User: The target is a CENP-V/GFA domain-containing protein from Pseudomonadota: MSEKYFATGQCLCGKISYTIFAPPRVMSQCHCDDCRKATGTGHASNAFFKQQDVQIIGEPRSYDSVADSGSIVTRYFCPVCGSLLFGALGGIKNVLAVAVGSLDDSSWFKPSVIVYNKRKPHWDFMDPDIPTYAEMPPSVVKK

The starting binder is a 113-residue nanobody: EVQLVESGGGVVQPGGSLRLSCVASRIDFSEVFMAWYRQTPGNQRDWLATINPRSYTGYADSVKGRFTVSRDNAKNTVYLQMNSLRPEDTALYYCRDYLGSYWGQGTLVTVSS

Modelled complex:
């Protein structure tokens, strides 16, 4: 492939990899219980892309959960090494969240929002300059 | 409910070629990844190829260079061109909404040794 790309990433074992061809629409961090349990740390860090701008090699396995909103969240991980790679949010069509920890170079990641701060563990220090909300933002309309 | 219908399977000699088709309905076809898988008796389905909405493709090592996935969004159809077929390619072939849960019924490909 000689085409210009924005970013690449992969799981720990390399069996699943991806290429991203355009900048993210949104970058965020979340402390909700599901995000902490799915990542095994104090928060998830996600960059959200149009699905059409992402190409995936390999086959991730998926797990569905029901968010507080009632929407289905599908998380995609490598069945061999367990790495969390992607998320799909019910009610938000054609968007794919990419777990920032799976990127080959994440130096461009600059989240614009932190959500579910009421669930943040005391040991999980975050950038105080990022707009932070106890839950989802007060005027949230499902995006 | 989403429907995916595969066709184009059959019997072919080693070294031969086949083209599989999968027609999708009741799905926003132009907006989703499509994928091809195959399954032999007693085994799980194996991923072969993906194609994203902009026709970027990815392939499993076992078929790279021999198989080509393509799509025609006007016809809601994804294709798998299979060249240089081998007896070990004998399987039931499925298309799938790759990030979803919908599968076709499968089309049988037999490569006679």
């Amino acid at each position: 492939m000689s085409e210009k790309y924005f970013a690449t990433g992969q799981c720990l074992c390399g069996k699943i990899s991806y290429t991203i061809f355009a900048p993210p629409r949104v970058m965020s961090q979340c402390h909700c219980d599901d995000c902490r349990k799915a990542t095994g740390t104090g928060h998830a860090s996600n960059a959200f892309f149009k699905q059409q701008d992402v190409q995936i090699i390999g086959e991730p396995r998926s797990y569905d959960s029901v968010a507080d909103s009632g929407s289905i969240v599908t998380r995609y991980f490598c069945p061999v090494c367990g790495s969390l790679l992607f998320g799909a949010l019910g009610g938000i069509k054609n968007v794919l969240a990419v777990a920032v920890g799976s990127l080959d170079d994440s130096s461009w990641f600059k989240p614009s929002v932190i959500v579910y701060n009421k669930r943040k563990p005391h040991w999980d220090f975050m950038d105080p300059d990022i707009p932070t909300y106890a839950e989802m933002p007060p005027s949230v309309v499902k995006k | 409910e989403v429907q995916l219908v595969e066709s184009g399977g059959g019997v072919v000699q080693p070294g031969g070629s086949l083209r599989l088709s999968c027609v999708a309905s009741r799905i926003d076809f132009s907006e989703v990844f499509m994928a091809w898988y195959r399954q032999t008796p007693g085994n799980q389905r194996d991923w072969l190829a993906t194609i994203n909405p902009r026709s970027y493709t990815g392939y499993a090592d076992s078929v790279k260079g021999r198989f080509t996935v393509s799509r025609d969004n006007a016809k809601n159809t994804v294709y798998l061109q299979m060249n240089s077929l081998r007896p070990e390619d004998t399987a039931l072939y499925y298309c799938r909404d790759y990030l979803g849960s919908y599968w076709g019924q499968g089309t049988l490909v037999t490569v006679s040794s």

How does it sit?

Model: It lies along target residues Q51 to E59. Binder F33 in CDR1 packs against this stretch, CDR2 hydrogen-bonds along it, and CDR3 reaches target I56 and Y76. Binder Y37, W47 and R96 surround target E59. Numbering is sequential along each chain, with no antibody scheme. All structures and binding effects here are a model's presumably reasonable guesses, not measurements.

User: Would the binder mutation F33L hurt its grip?

Model: No, it is predicted to improve it. Phenylalanine packs against target Q51, V54 and I56; leucine trades V54 for Q55 and adds a backbone hydrogen bond to Q51. Binder D28, E31 and V32 gain contacts, though CDR2 loses some with target Q52. The smaller hydrophobic side chain may let CDR1 settle closer. This variant becomes the parent sequence.

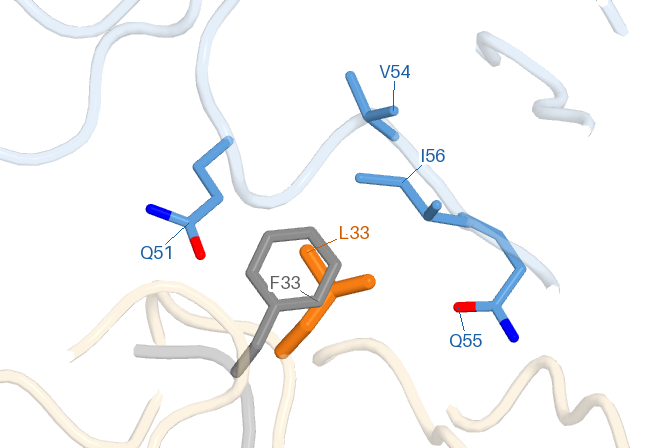
F33L beside target Q51, V54, Q55 and I56, with the old side chain gray, the new orange and target residues blue. Each close-up shows one of several predicted models, with close polar atoms joined by dashes; the text goes by what most predictions agree on, which may be fewer bonds.

User: Does D28Y make it a better binder?

Model: No, a worse one in the prediction. Aspartate in CDR1 forms a salt bridge with target K93 and hydrogen-bonds to N94. Tyrosine, uncharged and bulky, finds no stable partner, which probably explains the loss.

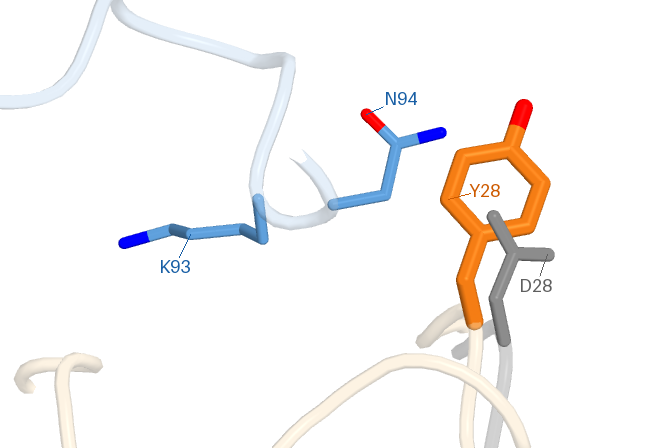
D28Y with target K93 and N94.

User: Does D28E with N52L retain, exceed or fall short of the parent's binding?

Model: Its predicted binding falls far short. In the parent, D28 pairs with target K93, while N52 in CDR2 hydrogen-bonds to target V54's backbone. The variant cannot be placed reliably, so its contacts are unknown, and neither mutation can be blamed alone.

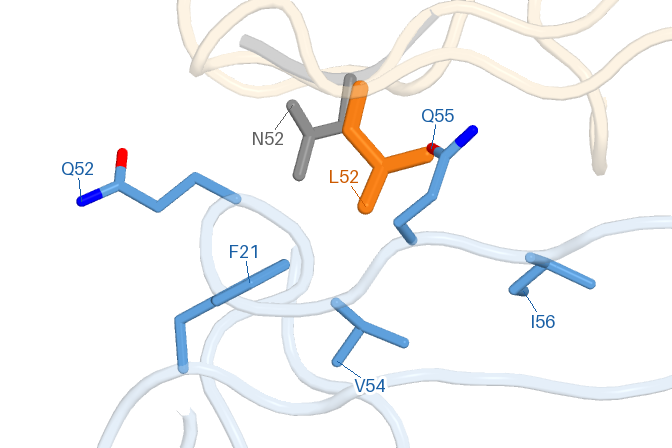
N52L overlaid on the parent's pose, near target Q52, V54 and Q55.

User: True or false: L33A changes binding very little.

Model: False; modelled binding deteriorates sharply. Alanine loses leucine's contacts with target Q51, Q55 and I56, and the neighboring CDR1 gains disappear. Leucine seems to fill a space where alanine is too small and phenylalanine less comfortable.

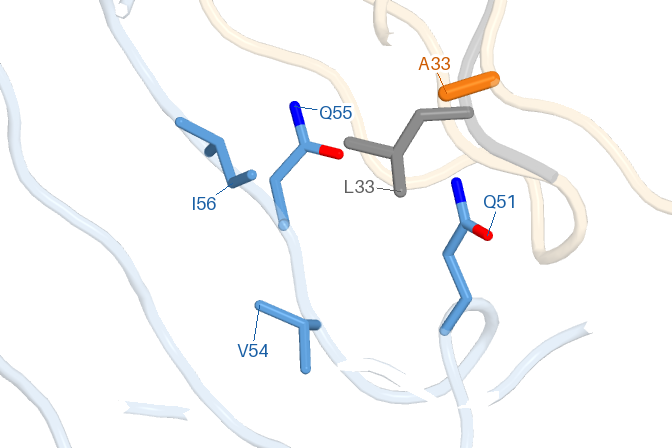
L33A among target Q51, V54, Q55 and I56.

User: Would E31I loosen the grip?

Model: Yes, it is expected to weaken binding. Isoleucine in CDR1 still rests against target N94, but glutamate's hydrogen bond to it goes, as do a backbone bond to target Q52 and binder D28's bond to N94. A polar side chain probably suits that amide better.

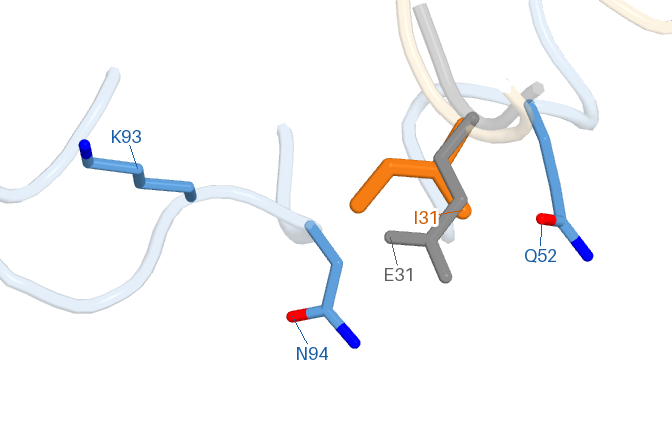
E31I near target Q52, K93 and N94.

User: Do L33F and Y98W together make a better binder?

Model: No, a far worse one is predicted, with no dependable pose. The parent's Y98 in CDR3 packs against target I56 and P60 and hydrogen-bonds to the backbone of target G58. Restoring phenylalanine undoes an earlier gain, so tryptophan's share is unclear.

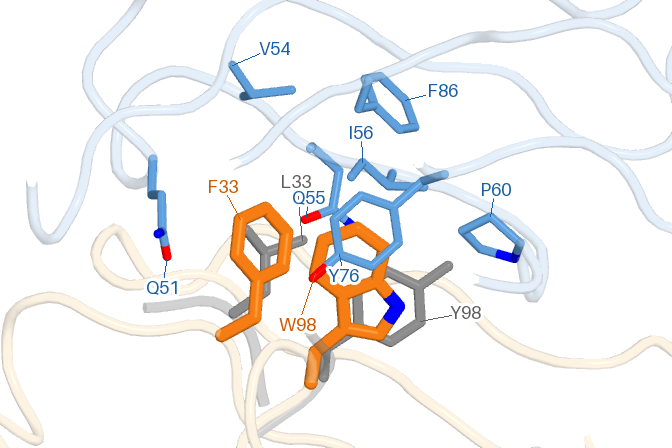
L33F and Y98W with target Q51, I56, P60 and Y76.

User: Determine whether N52I retains, exceeds or falls short of the parent's binding.

Model: It falls far short in the model, leaving the pose uncertain. Asparagine's amide hydrogen-bonds to the backbone of target V54, which isoleucine's side chain cannot do. That strand likely needs a polar partner, consistent with the variant containing N52L.

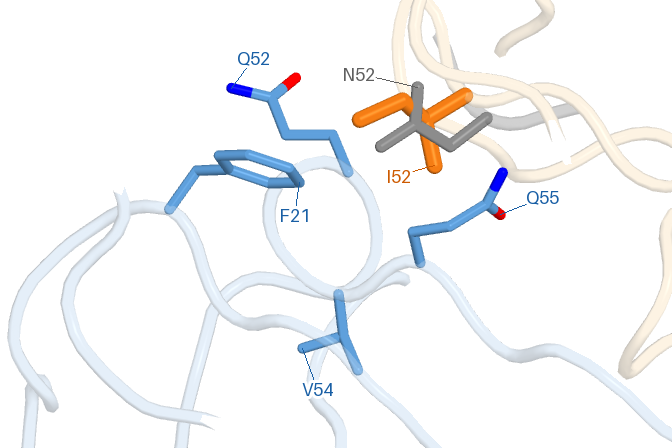
N52I beside target Q52, V54 and Q55.

User: True or false: Y98L makes little difference.

Model: False; predicted binding improves. Leucine gives up the hydrogen bond to target G58 but keeps I56 and P60 and adds E59. Binder L99 also reaches target I56, although E31 and V32 lose contacts. Snugger hydrophobic packing by CDR3 may outweigh those losses. The parent sequence now carries F33L and Y98L.

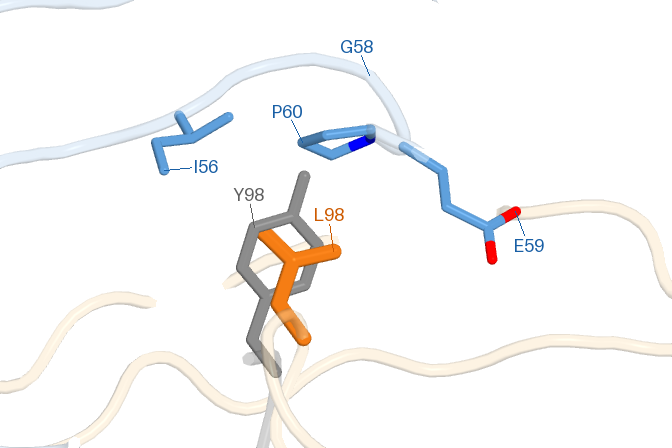
Y98L with target I56, G58, E59 and P60.

User: Would S30D hurt the binder's hold?

Model: No, predicted binding holds steady. Serine in CDR1 has no lasting contact, and aspartate only grazes target Q52. Binder D28 and E31 gain polar contacts without evident benefit, so the mutation is not kept.

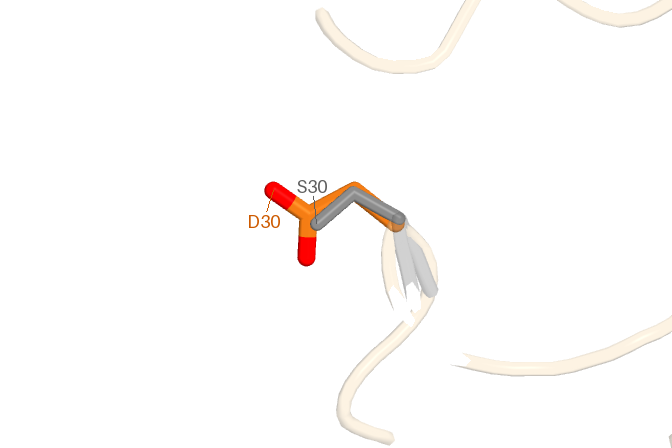
S30D, with no target residue close enough to draw.

User: Does V32N with G58D improve the binder?

Model: No, it is predicted to be much worse. Binder V32 in CDR1 brushes target Q51, and binder G58 in CDR2 skims target Q55 and I57. Aspartate might crowd the strand, but with two mutations and no trustworthy pose, the cause stays open.

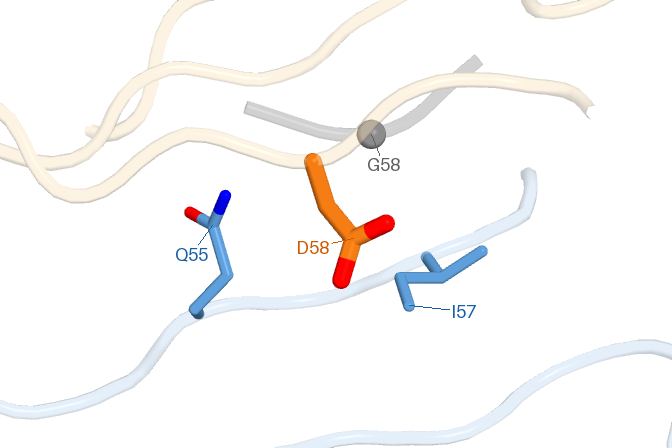
Binder G58D near target Q55 and I57.

User: Does T50Q match, exceed or fall short of the parent?

Model: Computed binding falls far short. Threonine in CDR2 only lightly touches target Q55 and I56, and the variant has no reliable placement. Those contacts don't explain the drop; perhaps the longer glutamine lacks room.

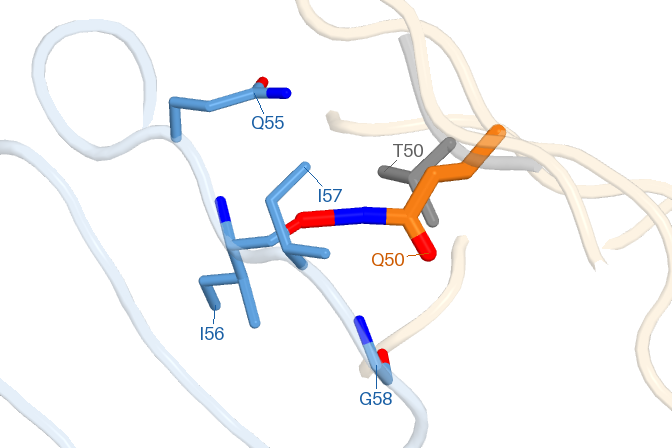
T50Q along target Q55 to G58.

User: True or false: R96S leaves binding nearly unchanged.

Model: False; predicted binding deteriorates greatly. Arginine in CDR3 forms a salt bridge with target E59, while serine makes no consistent contact. CDR1 regains some contacts, but apparently too little to offset leaving that carboxylate without its positive partner.

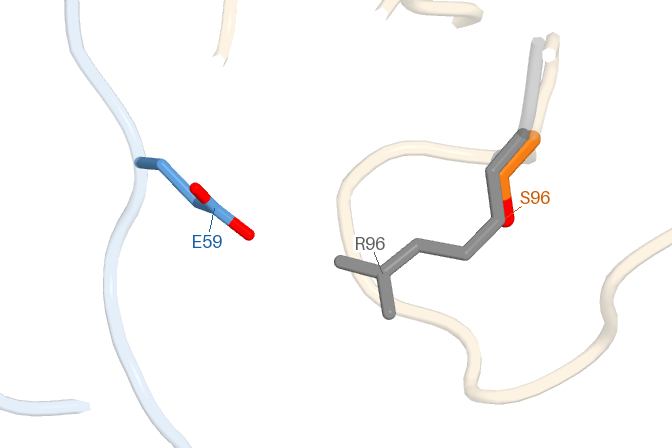
R96S with target E59.

User: Would Y56L with T57V weaken the grip?

Model: No, it is expected to hold steady. In CDR2, leucine loses tyrosine's hydrogen bond to target E3 but still packs against E3 and F21 and keeps the backbone bond to target Q55. Binder position 57 stays marginal. The tyrosine hydroxyl appears dispensable here, and the parent sequence stays unchanged.

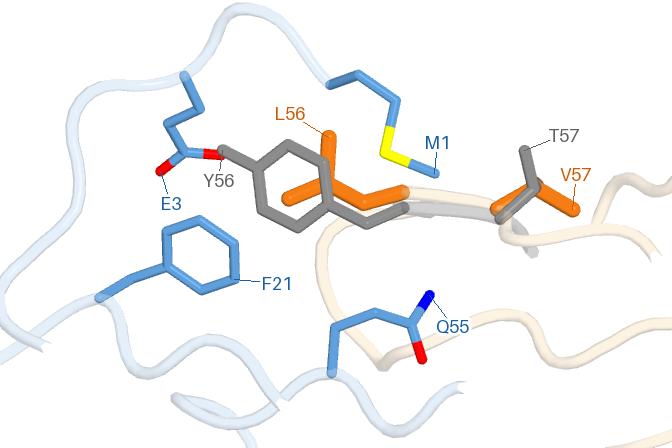
Y56L and T57V near target E3, F21 and Q55.

User: Do R54Q and S55G make a better binder?

Model: Yes, the prediction says they do. Arginine in CDR2 lies against target F21 and forms a salt bridge with D53; glutamine instead hydrogen-bonds to target D53 and the backbone of Q52. Binder E31, V32 and L33 regain contacts. Binder position 55 has no steady contact either way, though glycine may ease the turn. Credit belongs to the pair, and both join the parent sequence.

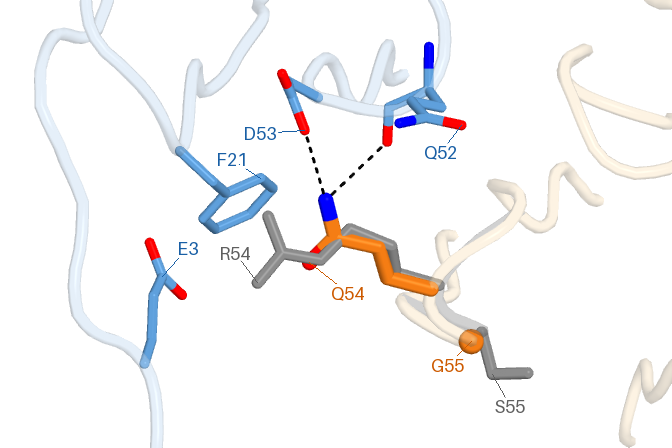
R54Q and S55G with target F21, Q52 and D53.

User: Determine whether V32P with Y56I retains, exceeds or falls short of that parent's binding.

Model: It is predicted to fall far short. Isoleucine preserves tyrosine's contacts with target F21 and Q55, but proline keeps little of valine's packing against target Q51, and binder D28 and L33 lose hydrogen bonds. Proline may distort CDR1, though no variant isolates it.

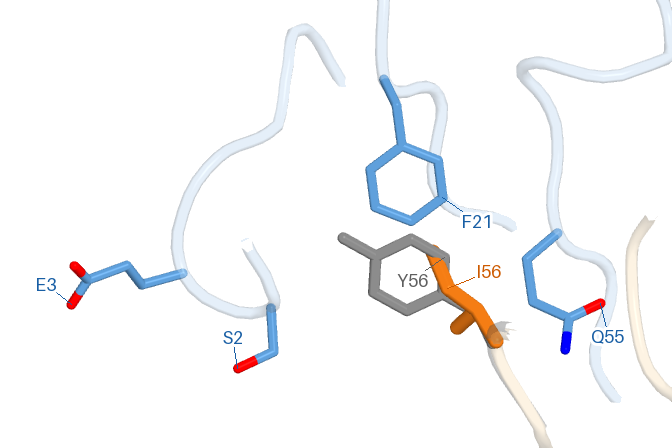
Y56I beside target E3, F21 and Q55.

User: True or false: S30N changes binding very little.

Model: True, as modelled. Serine and asparagine both merely brush target Q52, suggesting a peripheral position. The mutation is not carried forward.

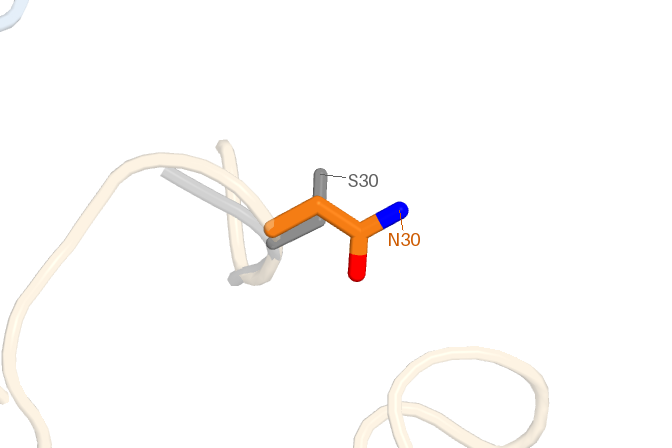
S30N, with no target residue near enough to show.

User: Which design is best overall?

Model: The one carrying F33L, R54Q, S55G and Y98L is predicted to bind far better than the start, with a confidently modelled interface: EVQLVESGGGVVQPGGSLRLSCVASRIDFSEVLMAWYRQTPGNQRDWLATINPQGYTGYADSVKGRFTVSRDNAKNTVYLQMNSLRPEDTALYYCRDLLGSYWGQGTLVTVSS

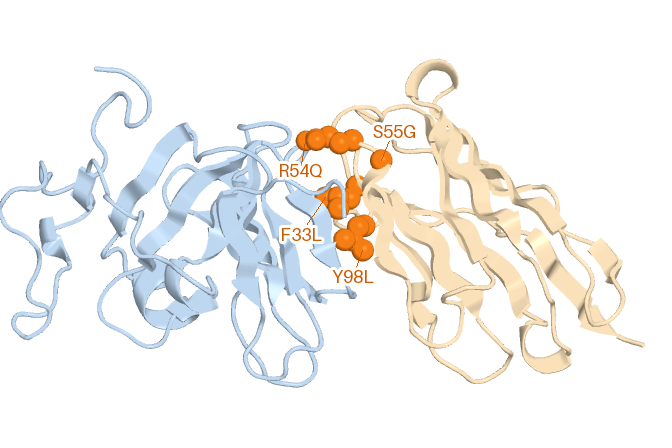
The final complex, with the target pale blue, the binder pale orange and side chains that differ from the start as orange spheres.

User: What does this target want from a binder?

Model: The predictions favor medium-sized hydrophobic side chains around target I56, with leucine at binder positions 33 and 98. Around these they favor polar partners: binder D28 and E31 for the target's K93 and N94 loop, binder N52 for the backbone of target V54, and binder Q54, together with G55, near target D53. They also favor keeping binder R96, although its salt bridge to target E59 is not among the final design's steady contacts.

Binder position 30 tolerates the small polar replacements tried. The predictions argue against shrinking binder position 33 to alanine, putting hydrophobic side chains at 28, 31 or 52, or lengthening T50 to glutamine. V32N with G58D and V32P with Y56I are also disfavored, though only as pairs.